# A nanobody against an actinomycete ribonuclease P protein

At the centre of this site sits a valine on a β-strand of the target, with a protruding loop to one side and arginine-rich helices around it. The target is the protein component of ribonuclease P from Actinomycetes, part of the enzyme that trims precursor tRNAs. The binder is a 118-residue nanobody. Every structure and binding change described here comes from computational prediction, and none from experiment.

Target sequence: MLPPAARLRRRAEFAATTRGGRRAGRGSLVVHLAPPDGDATVPRVGFAVSRAVGNAVVRNTVRRRLRHLVRDRLDTLPDGSTLVVRALPAAAERTFQELARDLDAALTAAREPRRGGPRQPGRTGMKARRSGGAS

Starting nanobody: QVQLQESGGGLVQPGGSLRLSCAASGSTDDIIAMGWYRQVPGKERELVATILVTGKTKFADSARGRFTISRGNAKNTVYLQMNNLKPEDTAVYYCWSNLFDEIGDNTWGQGTQVTVSS

The predicted pose of the binder on its target:
Amino acid sequence: MLPPAARLRRRAEFAATTRGGRRAGRGSLVVHLAPPDGDATVPRVGFAVSRAVGNAVVRNTVRRRLRHLVRDRLDTLPDGSTLVVRALPAAAERTFQELARDLDAALTAAREPRRGGPRQPGRTGMKARRSGGAS
Amino acid sequence: QVQLQESGGGLVQPGGSLRLSCAASGSTDDIIAMGWYRQVPGKERELVATILVTGKTKFADSARGRFTISRGNAKNTVYLQMNNLKPEDTAVYYCWSNLFDEIGDNTWGQGTQVTVSS
């Protein structure tokens, strides 16, 4: 079983795949919620829990708690949407109830319509061209 | 890292029933959803039914009312009960899954043939 490394390797990729969605930070969490893309019919969910949160034991605990919290909320996500939940270092010190409150606040904020929100089409214009900006 | 194994396909008369099974193994704690797609030769795969780990289900219009999807007592097994089958239901049926932390990745089974003779 190769769970820890395999589960953590896609943080940057998750952020890239939610481009064009909404981002909202509350307390110890930042969420990215993007609309459906293509033929997706069920929610897709990823977690970004970096080394800044703690050691492997701490990170795995935070990830498991967030997975549990999101699992209970899957029915509230738009069909086919993509959700990425990023844990900030403070998440390691949150109680389960505090994490739940942070998540709910962030999800609510990410669903709100925003006309004047972030509209930075690409800072400096140098998007990831090519596969990941590597040439 | 989930493997999916389908079973239960076969030949059936119009109006008959079949029950498809899909057993998931591997990193099954990461499953968000499982479900079924089908493919008629020369066409793209199309949704038949999905079930979230929460139990919420979704059906294509062609399946609604005739098919049900459920999870078995066996961990991470999903069933598709197909009733009142029609020749138009003839296709290869694929089990499918989506996992936490694998955005954009889907796992597919090998497919099982369902044939409804006219």

Numbering runs sequentially along each chain, with no antibody scheme applied. That central valine is target Val45, and the nanobody's CDR3 lies along its strand. CDR1 reaches the helix carrying target Arg67 and Arg71, while CDR2 spans the end of that helix and the loop at target Val42. All substitutions are in the binder, and each variant is built on and compared with the template, the best design up to that point.

## Aspartate 30 to glutamate, threonine 50 to asparagine, threonine 54 to leucine, aspartate 101 to glycine

These four substitutions are predicted to reduce affinity greatly, and the template stays. No reliable pose emerges, so we can only read what is put at risk. Binder Asp30 pairs with target Arg67, Thr50 rests on target Val42, and Thr54 donates or accepts a hydrogen bond at target Asp75, which a leucine side chain cannot do. Binder Asp101 hydrogen-bonds to the backbone of target Val45 and Phe47 and forms a salt bridge with target Arg63. The loss cannot be assigned to any one change.

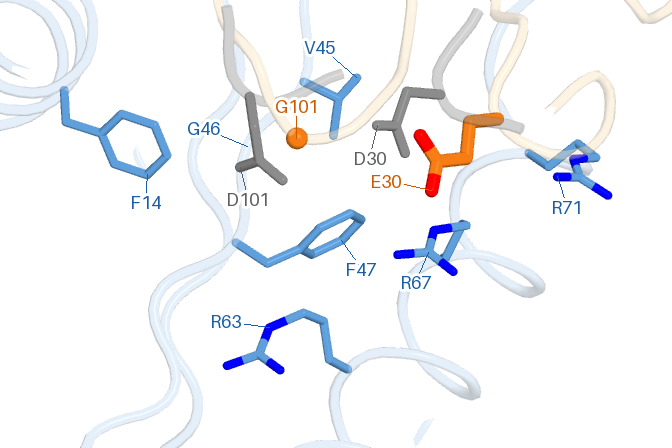
Aspartate 101 to glycine and aspartate 30 to glutamate, with old side chains in gray, new ones in orange, and target residues including Val45, Phe47, Arg63 and Arg67 in blue. In every panel, a dashed line is a polar contact in that particular model; some don't hold up in repeat predictions, and the text doesn't count them.

## Glutamate 102 to glutamine

After this CDR3 substitution, the binder is predicted to hold the target more tightly, and Gln102 enters the template. Both side chains only graze target Val45, so the contacts do not explain the gain. Removing one charge from the acidic run of binder Asp101, Glu102 and Asp105 may ease repulsion within the loop.

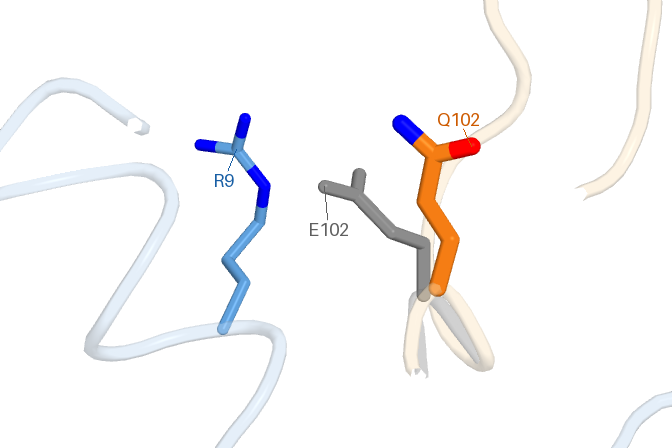
Glutamate 102 to glutamine, with target Arg9.

## Alanine 33 to tyrosine

With tyrosine at this CDR1 position, the modelled interaction is strongly disfavoured, and alanine stays. Its methyl group sits against target Val42, whereas the ring reaches both Val42 and Pro43. Binder Thr50, Leu52 and Trp96 already surround that valine, so the extra bulk probably crowds a space that is full.

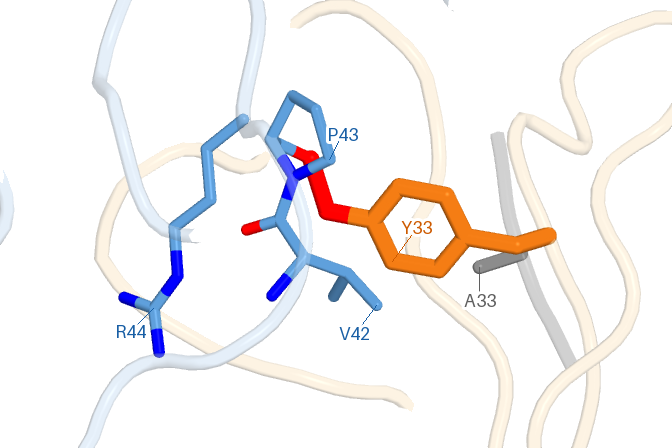
Alanine 33 to tyrosine, with target Val42, Pro43 and Arg44.

## Aspartate 29 to glutamine

This change is computed to be affinity-neutral and is not kept. Either CDR1 residue makes a backbone hydrogen bond to target Arg71. A main-chain contact survives the swap, which probably explains why the charge matters so little.

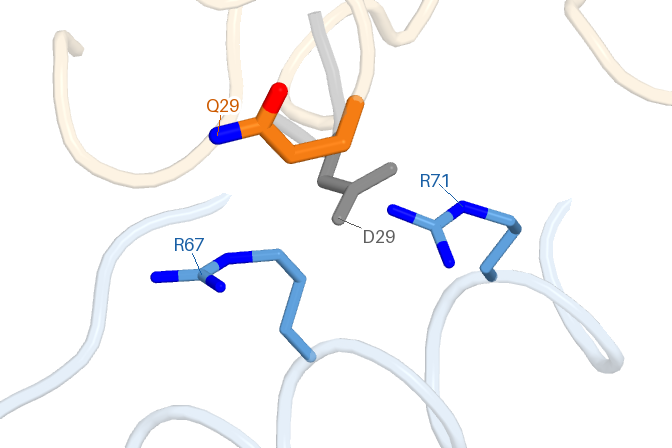
Aspartate 29 to glutamine, with target Arg67 and Arg71.

## Alanine 33 to tryptophan, phenylalanine 100 to leucine, isoleucine 103 to histidine, aspartate 105 to glutamate

The binder is expected to hold on far more loosely after these changes, and they are discarded. The model finds no convincing complex. Tryptophan brings bulk to where tyrosine fared badly, and leucine removes the ring lying among target Val45, Phe47, Arg67, Val70 and Arg71. Histidine puts a polar group against target Phe14 and Val45, while glutamate lengthens the partner of target Arg9. Any of these could contribute.

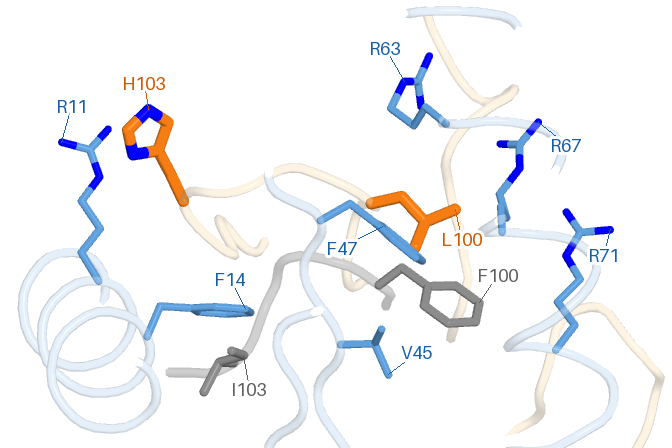
Phenylalanine 100 to leucine and isoleucine 103 to histidine, with target residues including Phe14, Val45, Phe47 and Arg67.

## Aspartate 29 to glutamate, isoleucine 32 to methionine, phenylalanine 100 to leucine, aspartate 101 to glycine

Binding is predicted to be heavily disfavoured in this variant, and the template is unchanged. Here there is a pose to inspect. Binder Glu29 keeps the backbone bond to target Arg71, and Met32 keeps target Leu74 but trades Val45 for Pro43. Binder Leu100 no longer reaches target Val70.

Binder Gly101 retains only the main-chain bond to target Val45, losing the aspartate's salt bridges to Arg10 and Arg63 and its hydrogen bonds to Arg10 and Phe47. A less well filled pocket and a thinner polar network plausibly add up, though their shares cannot be separated.

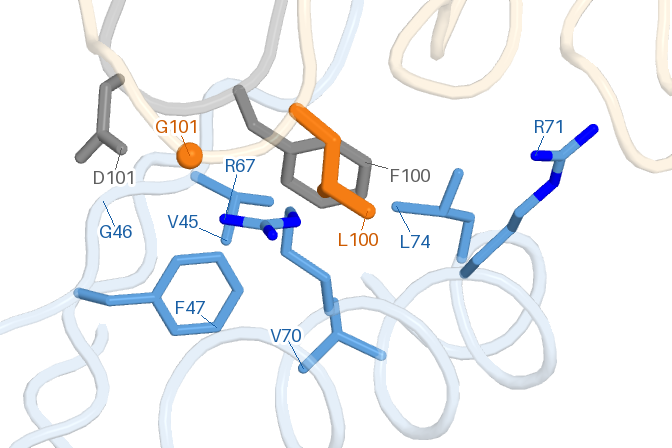
Phenylalanine 100 to leucine and aspartate 101 to glycine, with target residues including Val45, Phe47, Arg67 and Val70.

## Leucine 52 to glycine

This single CDR2 substitution sharply reduces predicted affinity, so leucine is retained. It covers target Val42 and Pro43, and without it the binder has no dependable pose. Glycine likely leaves that nonpolar patch uncovered and may also loosen CDR2.

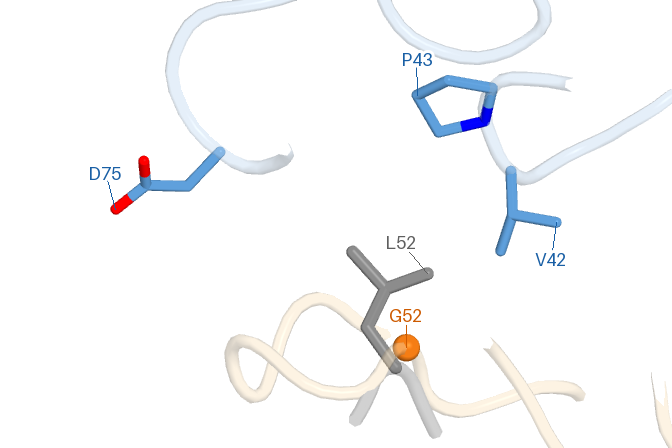
Leucine 52 to glycine, with target Val42, Pro43 and Asp75.

## Phenylalanine 100 to valine

With valine here, the modelled hold on the target is much weaker, and Phe100 stays. The ring fits between target Val45, Phe47 and Val70 and the side chains of Arg67 and Arg71, whose aliphatic stems make good walls for a pocket. The variant cannot be placed with confidence. Valine is presumably too short to fill this space, which also fits leucine's failure to reach target Val70.

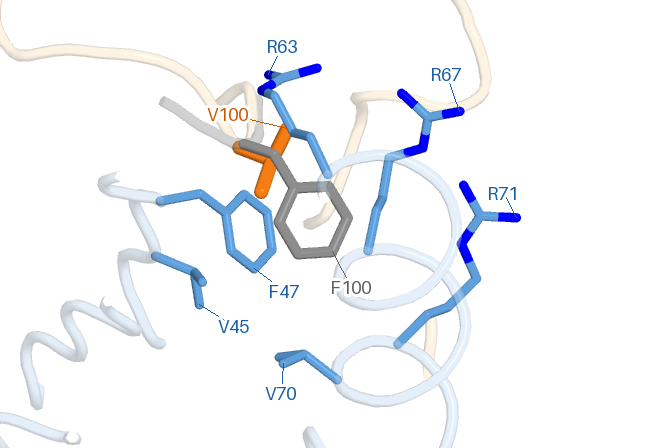
Phenylalanine 100 to valine, laid onto the template's pose, with target residues including Val45, Phe47, Arg67, Val70 and Arg71.

## Glycine 104 to arginine

Arginine at this CDR3 position is predicted to favour the interaction and is carried forward. Glycine scarcely meets target Glu13, whereas arginine lies against it. Complementary charge may help, although no salt bridge is modelled between them.

The neighbours adjust too. Binder Asp101 swaps a backbone hydrogen bond to target Arg10 for packing, Ile103 loses target Arg44 and Gly46, and Asp105 comes close to the like charge of target Glu13. The new contact apparently outweighs any cost.

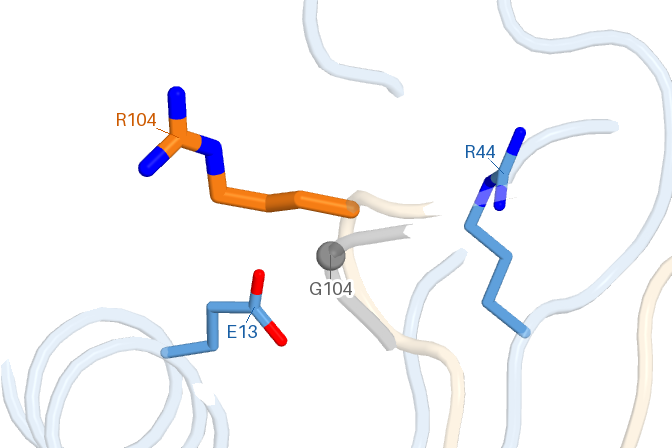
Glycine 104 to arginine, with target Glu13 and Arg44.

## Lysine 58 to asparagine

This CDR2 variant leaves computed affinity about where it was and is not adopted. Lysine's salt bridge to target Asp79 gives way to asparagine packing on target Thr41. Binder Leu47, in the framework, loses Thr41, and Asp101 loses its salt bridge to target Arg10. The Lys58 ion pair seems dispensable, perhaps because binder Lys56 also engages Asp79.

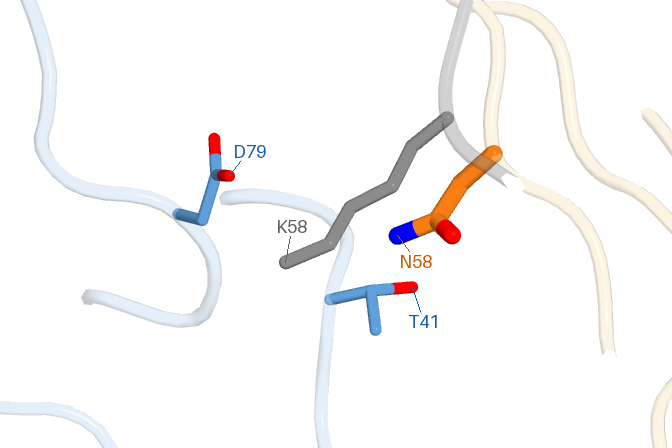
Lysine 58 to asparagine, with target Thr41 and Asp79.

## Leucine 52 to tryptophan, aspartate 101 to methionine, arginine 104 to lysine, asparagine 106 to glutamate

After these substitutions the predicted grip is far looser, and none is kept. No trustworthy pose is available. Tryptophan may be too large over target Val42 and Pro43, and methionine lacks the carboxylate that pairs with target Arg10. The other two changes alter the contact with target Glu13 and the hydrogen-bond partner of target Arg44, with unknown individual effects.

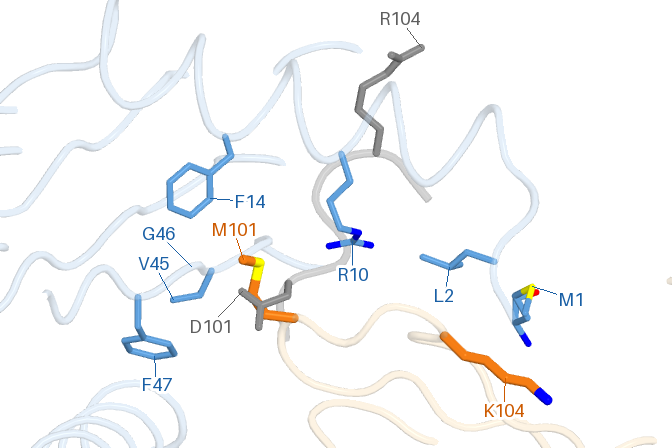
Aspartate 101 to methionine and arginine 104 to lysine, with target residues including Arg10, Phe14, Val45 and Phe47.

## Aspartate 30 to leucine, lysine 58 to asparagine, leucine 99 to glutamate, isoleucine 103 to leucine

In this variant the interaction is expected to be favoured, and all four substitutions join the template. Binder Leu30 packs against target Arg67 in place of a salt bridge. Binder Asn58, neutral on its own, only brushes target Thr41 and Asp79, and position 99 remains marginal to target Val45.

Binder Leu103 keeps target Glu13, Phe14 and Val45, loses Thr82, and gains a backbone hydrogen bond to Arg44. Binder Arg104 now reaches target Asp37, while Asp101 exchanges its packing and salt bridge with target Arg10 for a backbone bond. A better-seated CDR3 is a reasonable reading, but the gain belongs to the set.

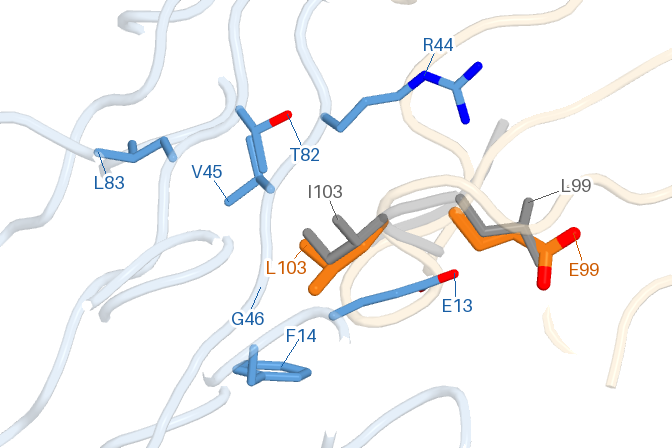
Isoleucine 103 to leucine and leucine 99 to glutamate, with target residues including Glu13, Phe14, Arg44 and Val45.

## Leucine 30 to phenylalanine, alanine 33 to glycine, aspartate 101 to asparagine, leucine 103 to isoleucine

Together these are predicted to reduce affinity, and the template stands. Binder Phe30 still lies on target Arg67, but Gly33 nearly loses target Val42. Binder Asn101 keeps the bonds to the target strand and drops the one to Arg10. Binder Ile103 exchanges target Glu13 and Val45 for Gly46 and Thr82, and Arg104 loses its packing and salt bridge with target Asp37. A new hydrogen bond from binder Thr50 to target Thr41 apparently does not cover these scattered losses.

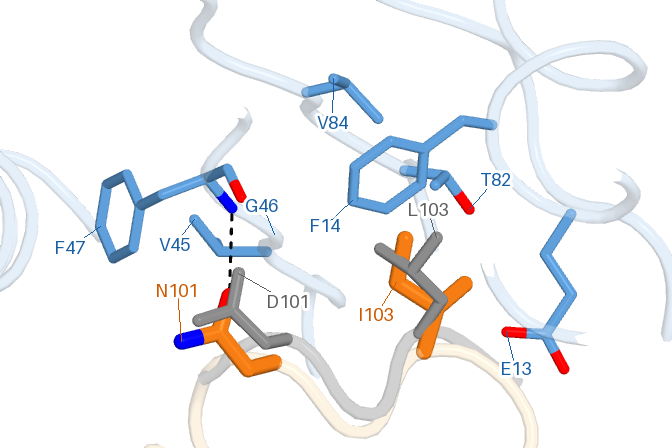
Leucine 103 to isoleucine and aspartate 101 to asparagine, with target residues including Glu13, Phe14, Val45 and Thr82.

## Isoleucine 32 to arginine, alanine 33 to leucine, aspartate 101 to leucine, aspartate 105 to histidine

The binder is modelled as holding on much more loosely with these changes, which are dropped. No pose is secure, and each is suspect. Arginine brings charge to the nonpolar contact with target Val45 and Leu74, and Leu33 adds bulk beside target Val42. Binder Leu101 has no polar side chain to offer the target strand, and His105 removes the acid paired with target Arg9.

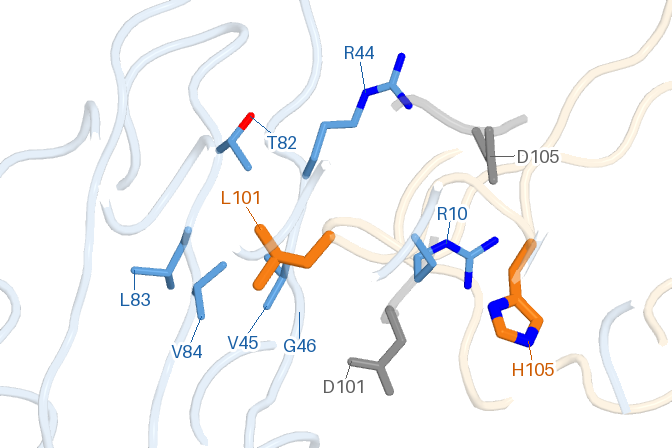
Aspartate 101 to leucine and aspartate 105 to histidine, laid onto the template's pose, with target residues including Arg10, Arg44 and Val45.

## Valine 53 to threonine

Predicted binding is essentially unaffected by this CDR2 substitution, and valine stays. Valine packs against target Arg71, while the similarly shaped threonine only skims Arg71 and Leu74. Elsewhere binder Arg104 gains a salt bridge to target Glu13. Either the two effects cancel or neither matters much.

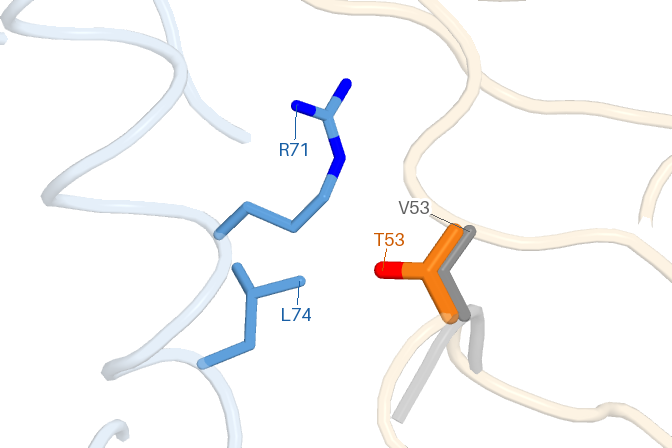
Valine 53 to threonine, with target Arg71 and Leu74.

## Leucine 103 to valine

This substitution lowers computed affinity, so leucine remains. Valine keeps target Phe14 and the backbone bond to Arg44 but loses Glu13 and Val45, and binder Arg104 no longer packs on target Asp37. Isoleucine showed similar losses on this template, suggesting that leucine's reach and later branch point suit the space better than a β-branched side chain.

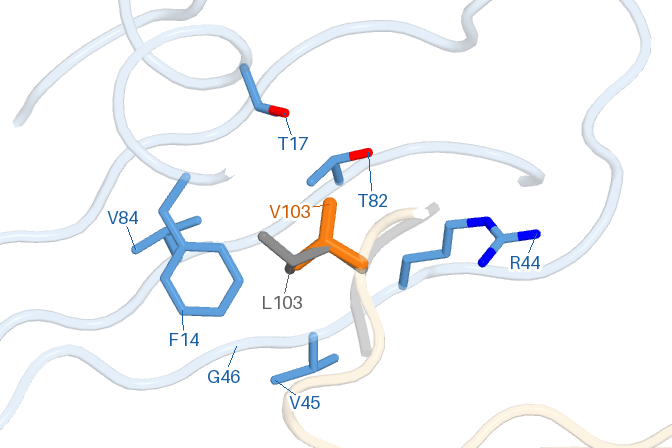
Leucine 103 to valine, with target residues including Phe14, Arg44, Val45 and Thr82.

## Leucine 30 to alanine, alanine 33 to leucine, leucine 52 to serine, glutamine 102 to leucine

Interaction is predicted to be strongly disfavoured in this variant, which is set aside. It yields no credible pose. Binder Ala30 offers less surface to target Arg67, and position 102 only grazes target Arg10 and Val45 in the template. The likelier causes are at target Val42, where enlarging binder residue 33 and shrinking residue 52 were each costly alone, albeit with different side chains.

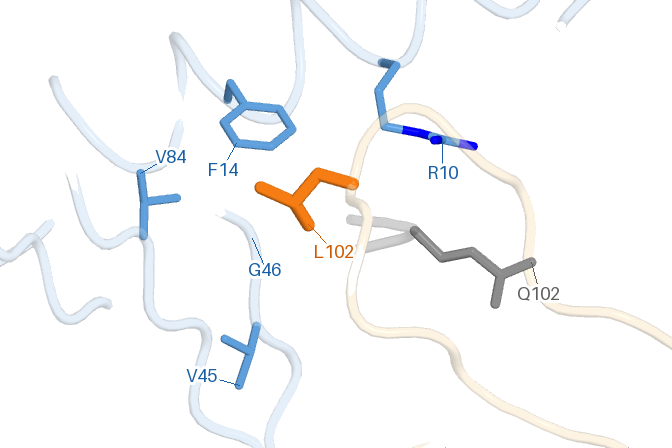
Glutamine 102 to leucine, laid onto the template's pose, with target residues including Arg10, Phe14 and Val45.

## Asparagine 98 to aspartate

This CDR3 change causes a large drop in predicted affinity, and asparagine is kept. In the template it lies against target Arg44, so an acid might seem welcome, yet the variant has no reliable pose. That contact does not explain the result. In the starting design Asn98 hydrogen-bonds to the backbone of target Pro43, so losing the amide donor or partly burying a charge may be responsible.

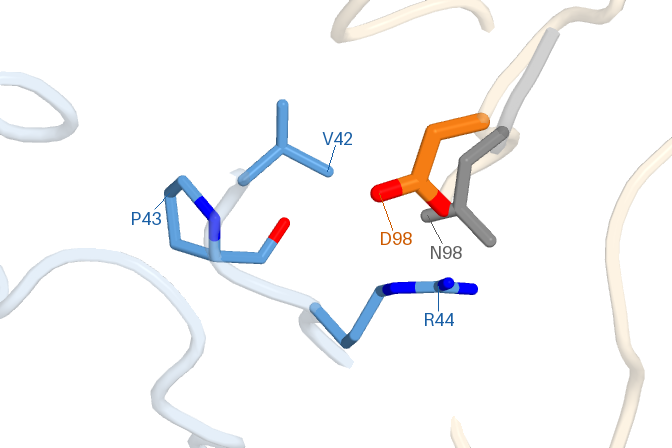
Asparagine 98 to aspartate, laid onto the template's pose, with target Val42, Pro43 and Arg44.

## The resulting design

The best design combines glutamate 102 to glutamine and glycine 104 to arginine with aspartate 30 to leucine, lysine 58 to asparagine, leucine 99 to glutamate and isoleucine 103 to leucine. It is predicted to bind far better than the starting nanobody, with a confidently modelled interface.

Final sequence: QVQLQESGGGLVQPGGSLRLSCAASGSTDLIIAMGWYRQVPGKERELVATILVTGKTNFADSARGRFTISRGNAKNTVYLQMNNLKPEDTAVYYCWSNEFDQLRDNTWGQGTQVTVSS

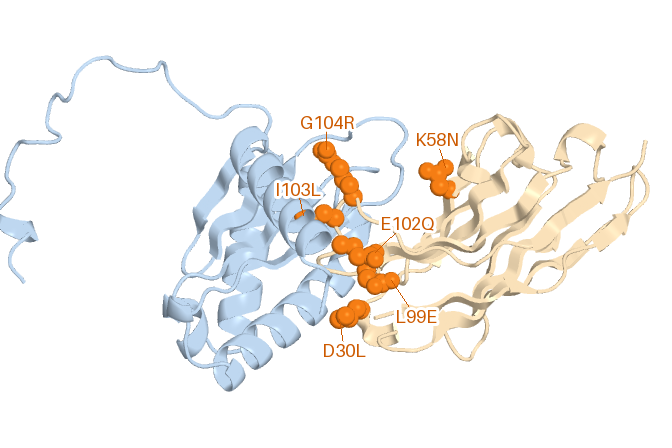
The whole final complex, with the target in pale blue, the binder in pale orange and side chains that differ from the start as orange spheres.

## What this target wants from a binder

The predictions favour a close nonpolar fit at three places. Binder position 100 wants a large ring in the pocket formed by target Val45, Phe47, Val70, Arg67 and Arg71. The target's Val42 and Pro43 want leucine at binder position 52, with a small alanine beside it at 33. Against target Phe14 and Val45, position 103 prefers leucine to valine.

Among polar positions, the predictions favour asparagine at 98, glutamine over glutamate at 102, and arginine at 104, facing target Glu13 and Asp37. Binder Asp101, bonded to the target strand, is worth keeping: every variant replacing it fares worse, although it is never changed alone. Positions 29, 53 and 58 tolerate the substitutions tried there singly.

Avoid bulk at 33, truncation at 52, 100 or 103, and an acid at 98. Despite the target's many arginines, adding negative charge is no general recipe, and the best design gives up the salt bridge to target Arg67 while improving in predicted binding.